Scientist: The target is a carrier domain-containing protein from Streptomyces filamentosus: MTPSPRSATAAPTQEEATALVAGLLARLLELSPQDVDPGIPVSAYGIDSATSTLLAHEIEDACGIAVDLELLLGGPTVAEIAAEVTAGSRPARP

The starting nanobody binder, numbered sequentially along its chain, is: QVQLQESGGGLVQAGGSLRLSCAASGNISGFDAMGWYRQAPGKEREFVAGIILGVFAQYADSVKGRFTISRDNAKNTVYLQMNSLKPEDTAVYYCAVSSSVRVRDVDGADYWGQGTQVTVSS

A model of the two together, with the target as the first chain:
Amino acid sequence: MTPSPRSATAAPTQEEATALVAGLLARLLELSPQDVDPGIPVSAYGIDSATSTLLAHEIEDACGIAVDLELLLGGPTVAEIAAEVTAGSRPARP
Amino acid sequence: QVQLQESGGGLVQAGGSLRLSCAASGNISGFDAMGWYRQAPGKEREFVAGIILGVFAQYADSVKGRFTISRDNAKNTVYLQMNSLKPEDTAVYYCAVSSSVRVRDVDGADYWGQGTQVTVSS
Repeated sequence: MTPSPRSATAAPTQEEATALVAGLLARLLELSPQDVDPGIPVSAYGIDSATSTLLAHEIEDACGIAVDLELLLGGPTVAEIAAEVTAGSRPARP
Repeated sequence: QVQLQESGGGLVQAGGSLRLSCAASGNISGFDAMGWYRQAPGKEREFVAGIILGVFAQYADSVKGRFTISRDNAKNTVYLQMNSLKPEDTAVYYCAVSSSVRVRDVDGADYWGQGTQVTVSS
């Protein structure tokens, strides 16, 4: 049996960050998280710039990571947003 | 209508471990986060660890690498495994639930447990 390779003491995995972002987006769109496909652009759900801004705020509220708004406005996938969360959770070097 | 009951506190020597449990009763389906907070004498209550949407864990820097939060979704129970305990971890530990994903913000919690004392002796 292999436990999760990324325990809660390490930076979040891509899978954990994907679940967070999908859940937050689903809440904003009044969908079930199951209805969010992490592999399609968030623009496919018809979100506008105001919703993108709210998503960025919700992500920062949840994990303390500021997601680049220019990324969000470019129509990324949920998986791509999750990659930003994962990268921001690691110690960064100036 | 939510009641939270912490358990698992006690006295332990430095370097030891404890596992805290928080059982929620009542309907918690409207809450997005559960977390652990602590308050040492003379200090403000501070964030320790939280789990958001049942899938995403957050930790205070002071406990990262030593503490692990987990949730048993079937039992509405959240746990805090505390390893490598230090005297500065001595505090009353509180469980909370929140309709806000801002688990680091103590003011965001909606319901609190009564707390369980953790004392780490040198």

Colleague: All structures and binding effects here are computed predictions, with none measured experimentally.

Scientist: What happens with asparagine in place of Gln58, isoleucine in place of Tyr59 and phenylalanine in place of Arg104 on the binder?

Colleague: They are predicted to be very harmful. In CDR2, Gln58 and Tyr59 rest against target Cys63 and Ala8 respectively, while Arg104 in CDR3 has no stable partner. The variant cannot be placed reliably, so the cause is unclear.

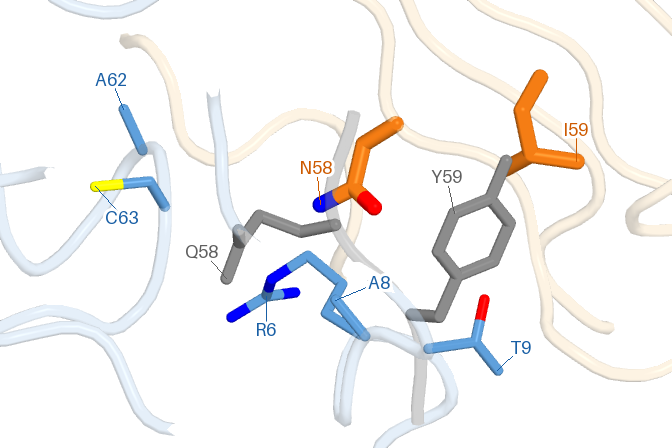
Positions 58 and 59 near target Cys63 and Ala8, with old side chains gray, new ones orange and target residues blue. Only one of the repeated predictions is pictured each time, with dashes for its possible hydrogen bonds; the text goes by what most predictions agree on, which may be fewer bonds.

Scientist: And tyrosine in place of Asp32, isoleucine in place of Phe56, phenylalanine in place of Tyr59 and alanine in place of Ser99?

Colleague: This set badly underperforms in silico, with no dependable binding arrangement. Tyrosine cannot keep the salt bridge from Asp32 in CDR1 to target Arg27. Isoleucine may also cover less of Phe56's largely hydrophobic patch: target Pro12, Glu16, Ala17, Leu20 and Cys63.

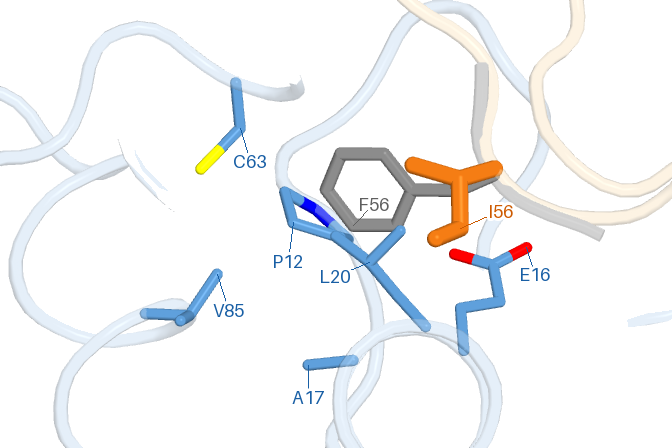
Isoleucine at 56, overlaid on the parent's pose near target Pro12, Leu20 and Cys63.

Scientist: What about tryptophan in place of Phe56, threonine in place of Ala57 and asparagine in place of Gln58?

Colleague: These are expected to help, and they enter the parent sequence. The larger ring keeps the old contacts and reaches target Val85. Thr57 gains hydrogen bonds to target Arg6, and Asn58 trades contact with target Cys63 for a hydrogen bond to the Ala62 backbone. Any could contribute.

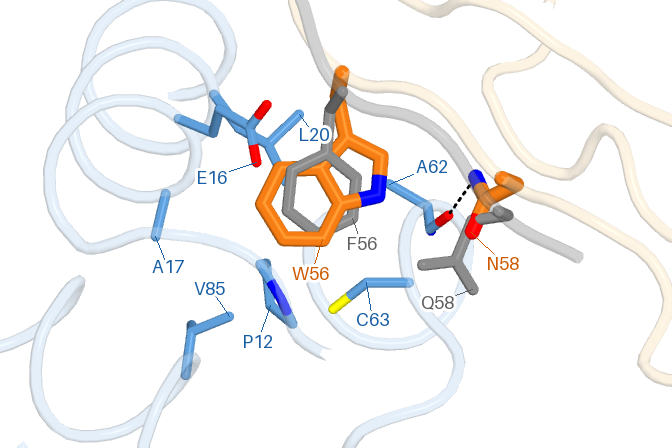
Tryptophan at 56 and asparagine at 58 beside target Ala62, Cys63 and Val85.

Scientist: How about glutamate in place of Leu53, alanine in place of Val55, arginine in place of Tyr59 and leucine in place of Arg102?

Colleague: They are expected to hurt severely, and the docking becomes uncertain. Leu53 lies against target Gly23 and Leu24, Val55 against Ala19, and Arg102 against Asp61. Adding charge to a nonpolar contact, trimming its neighbor and removing a positive charge beside an acid could each cost something.

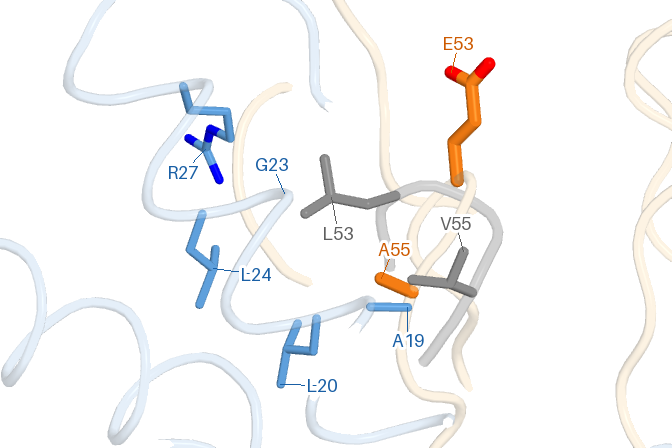
Glutamate at 53 and alanine at 55, overlaid near target Ala19, Gly23 and Leu24.

Scientist: Suppose we take glutamine in place of Leu53, isoleucine in place of Val55 and leucine in place of Asn58?

Colleague: That round falls far short of the parent sequence in silico, yielding no trustworthy complex. Glutamine brings polarity to the patch at target Leu24, and leucine lacks the amide that plausibly lets Asn58 bond to target Ala62.

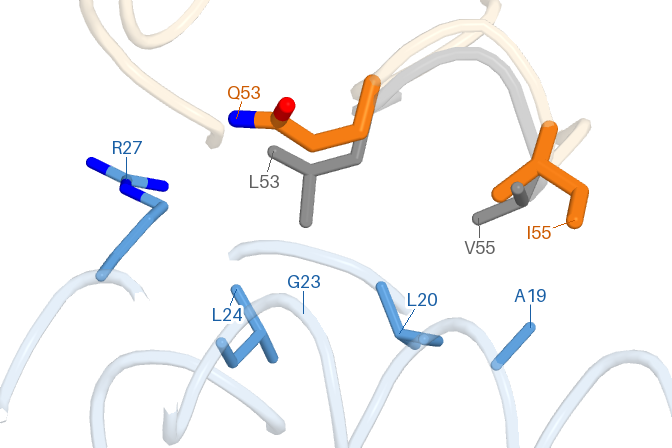
Glutamine at 53 and isoleucine at 55, overlaid near target Ala19 and Leu24.

Scientist: What comes of serine in place of Ala33, valine in place of Ile52, isoleucine in place of Tyr59 and asparagine in place of Ser99?

Colleague: The combination outperforms in silico and becomes the parent sequence. The contacts explain little: Val52 meets target Ala62 as isoleucine does, Ile59 only grazes target Ala8, and Ser33 and Asn99 have no lasting partners. With Asn58 and Ile59 both accepted, round one's loss may reflect Phe104 or the different background.

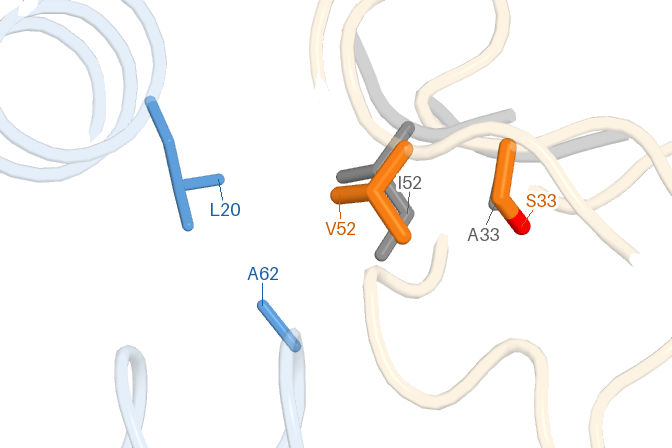
Valine at 52 and serine at 33, with target Leu20 and Ala62.

Scientist: And asparagine in place of Gly30 with phenylalanine in place of Trp56?

Colleague: The pair is predicted to be harmless but no improvement, so the parent sequence stays. Position 30 remains unengaged, phenylalanine reaches the same target residues as tryptophan, and Val52 picks up target Leu20. Either ring seems to fit here.

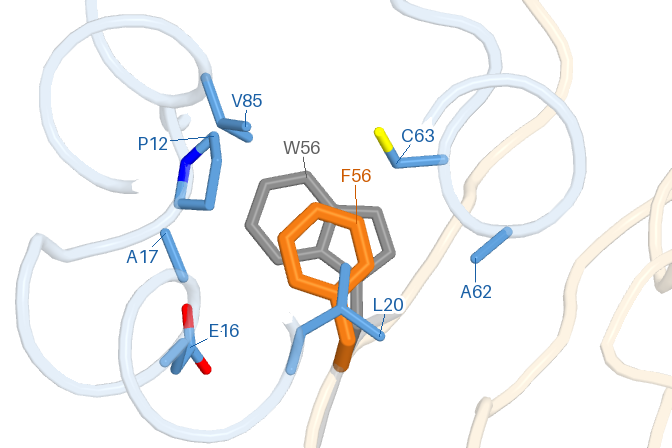
Phenylalanine at 56 among target Pro12, Leu20 and Val85.

Scientist: What about tryptophan in place of Val52, serine in place of Leu53 and phenylalanine in place of Val101?

Colleague: A large loss is predicted, with no settled orientation. Val52 sits against target Ala62, and Val101 in CDR3 nestles among target Leu24, Arg27, Asp61 and Ala62. Rings may crowd these spaces, while serine gives up leucine's hydrophobic bulk.

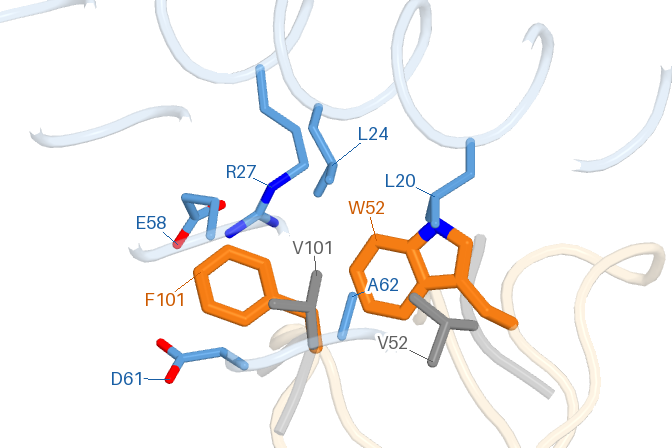
Phenylalanine at 101 and tryptophan at 52, overlaid near target Leu24 and Ala62.

Scientist: And tyrosine in place of Val52 with lysine in place of Val101?

Colleague: Both together are expected to hurt greatly, leaving the binder's position unresolved. Tyrosine may be too large beside target Ala62, and lysine could put a positive charge near target Arg27.

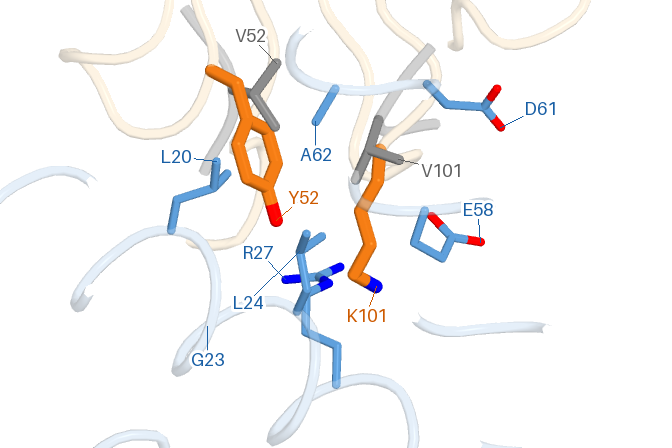
Lysine at 101 and tyrosine at 52, with target Arg27, Asp61 and Ala62.

Scientist: How does isoleucine in place of Val52 fare with alanine in place of Gly108?

Colleague: It underperforms in silico. Either residue at 52 touches target Ala62, and neither at 108 engages the target, so the contacts offer no explanation. Valine may fit better, or CDR3 may need glycine's flexibility.

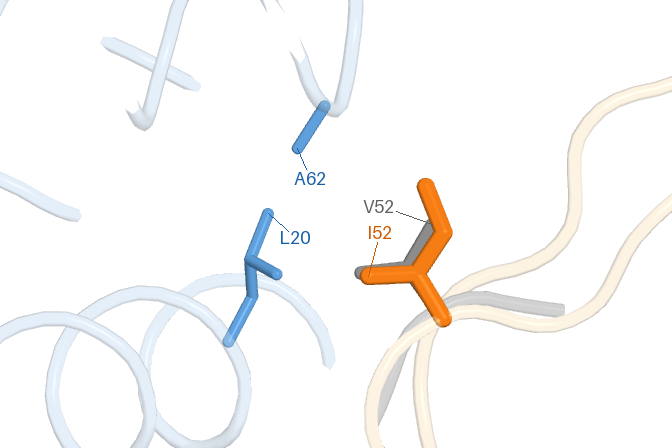
Isoleucine at 52 beside target Leu20 and Ala62.

Scientist: What of tryptophan in place of Val52, leucine in place of Val55, histidine in place of Trp56 and methionine in place of Thr57?

Colleague: These are predicted to be strongly harmful, and no convincing complex emerges. Histidine is smaller and more polar than the tryptophan covering target Pro12, Leu20 and Val85. Bulk at 52 is again a suspect, while Thr57 already lacks a persistent contact.

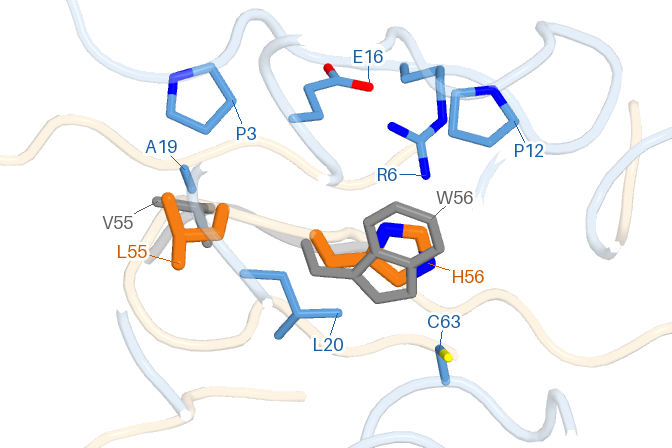
Histidine at 56 and leucine at 55, overlaid near target Pro12, Ala19 and Leu20.

Scientist: And glutamate in place of both Val55 and Ile59?

Colleague: The variant underperforms heavily in silico, without a reliable fit. Val55 covers target Ala19 and Leu20, nonpolar residues that would poorly compensate a buried charge. Ile59 merely brushes target Ala8, making 55 the likelier cause.

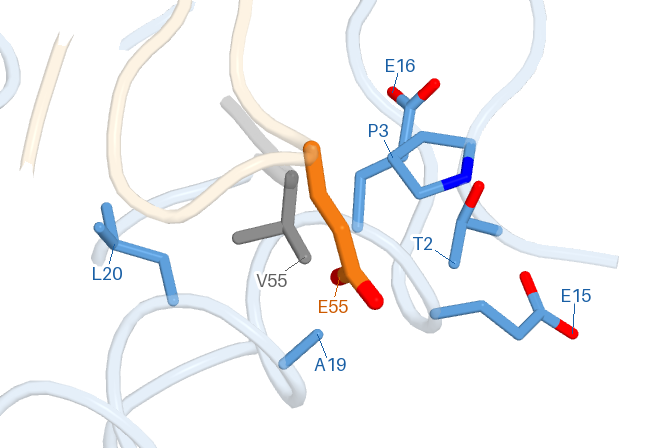
Glutamate at 55, overlaid near target Glu16, Ala19 and Leu20.

Scientist: What about glycine in place of Leu53 and isoleucine in place of Val103?

Colleague: Expect these to hurt badly, since the prediction finds no clear placement. Glycine removes the side chain lying across target Gly23, Leu24 and Arg27. That probably matters more than enlarging Val103, which only skims target Asp61.

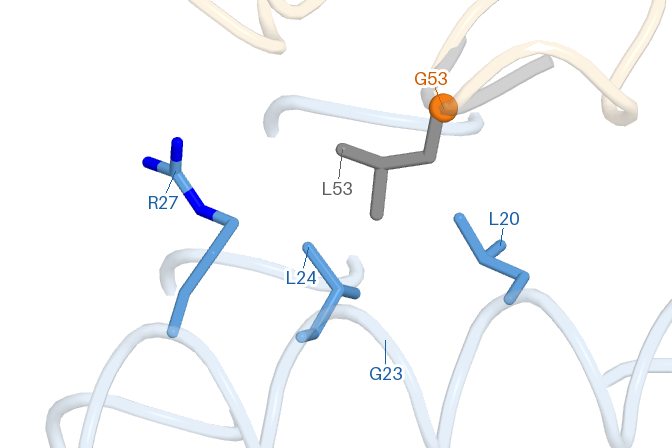
Glycine at 53, overlaid near target Gly23, Leu24 and Arg27.

Scientist: And aspartate in place of Val55, glycine in place of Thr57, alanine in place of Val101 and tyrosine in place of Arg102?

Colleague: This round is predicted to be very harmful, with the binding geometry left in doubt. Tyrosine cannot preserve Arg102's salt bridge to target Asp61. Alanine may underfill the space by target Leu24, and aspartate brings charge toward target Ala19 and Leu20.

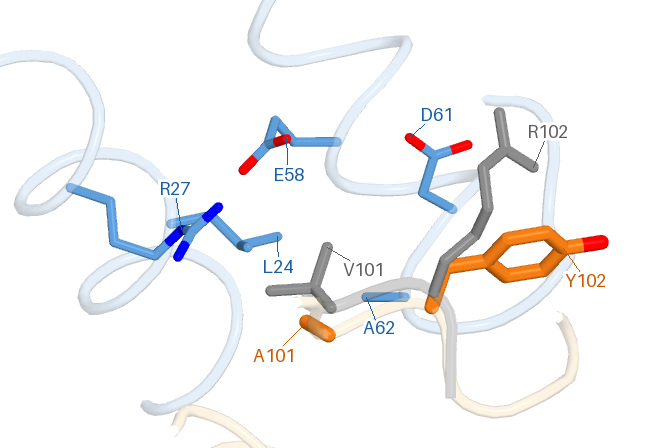
Tyrosine at 102 and alanine at 101, overlaid near target Leu24 and Asp61.

Scientist: How about aspartate in place of Gly30 and glutamate in place of Asn99?

Colleague: They are predicted to be helpful and join the parent sequence. Previously unengaged, position 99 gains a backbone hydrogen bond to target Arg27, and Val101 now reaches target Glu58. Asp30 finds no steady partner. Extra negative charge may suit that arginine, though neither substitution forms a salt bridge.

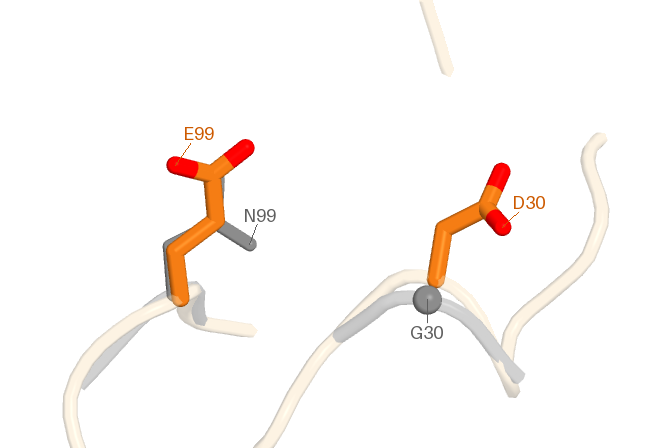
Glutamate at 99 and aspartate at 30, with no target residue close enough to draw.

Scientist: What follows from histidine in place of Val55, glutamine in place of Thr57, aspartate in place of Glu99 and tyrosine in place of Val101?

Colleague: A steep drop is predicted, and the binder has no well-defined position. Both valines occupy largely nonpolar sites, by target Ala19 and Leu24 respectively, where bigger, more polar rings may not fit. Aspartate's effect on the bond to target Arg27 is unknown.

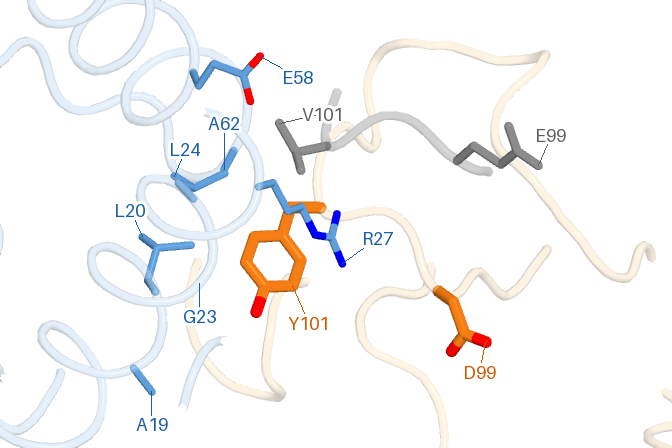
Tyrosine at 101 and aspartate at 99, with target Leu24, Arg27 and Glu58.

Scientist: And leucine in place of Ile28, phenylalanine in place of Trp56, proline in place of Val106 and arginine in place of Asp107?

Colleague: These are expected to hurt. Position 56 loses target Val85, and Val55 loses target Leu20. The other three positions stay unengaged but could alter loop shape. Phenylalanine is tolerated in round seven, so it cannot simply take the blame.

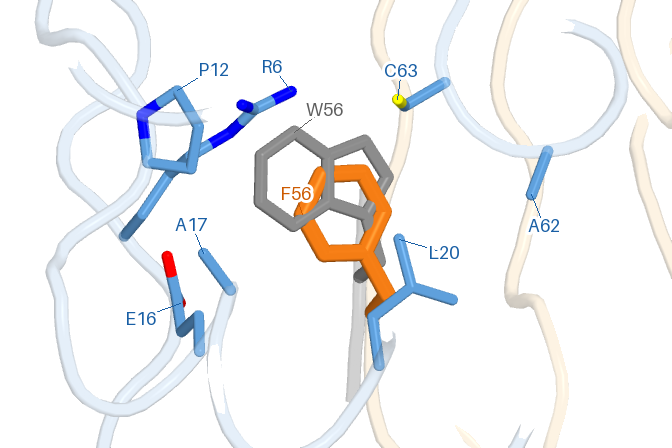
Phenylalanine at 56 beside target Pro12, Leu20 and Cys63.

Scientist: Which design is best overall?

Colleague: The one combining rounds three, six and fifteen. It far outperforms the start in silico, with moderate confidence in its interface: QVQLQESGGGLVQAGGSLRLSCAASGNISDFDSMGWYRQAPGKEREFVAGIVLGVWTNIADSVKGRFTISRDNAKNTVYLQMNSLKPEDTAVYYCAVSESVRVRDVDGADYWGQGTQVTVSS

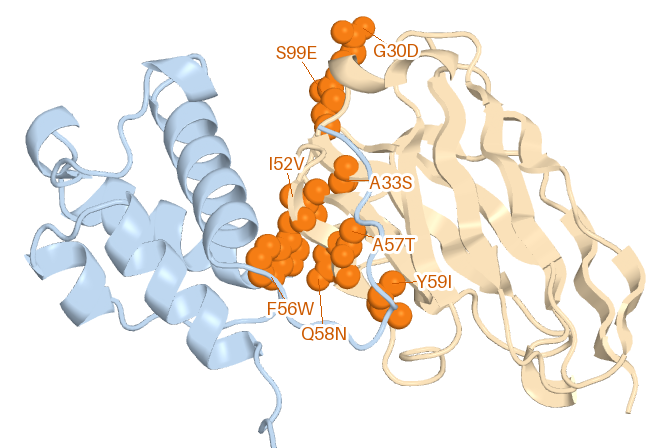
The final complex, with target pale blue, binder pale orange and side chains differing from the start as orange spheres.

Scientist: What does this target want from a binder?

Colleague: The predictions favor nonpolar coverage of its helices. On the binder, that means a large aromatic at 56 against target Pro12, Leu20 and Val85, leucine at 53 over target Gly23 and Leu24, and compact valines at 52, 55 and 101.

Polar contacts complete the modelled interface. Binder Asp32 and Glu99 engage target Arg27, Arg102 lies against target Asp61, and Asn58 and Arg104 bond to the backbones of target Ala62 and Glu60 respectively.

Because substitutions come in groups, individual effects remain inferences. Still, the predictions argue against rings at 52 or 101, charge at 53, 55 or 101, shrinking Leu53, and giving up the charged partners of target Arg27 and Asp61.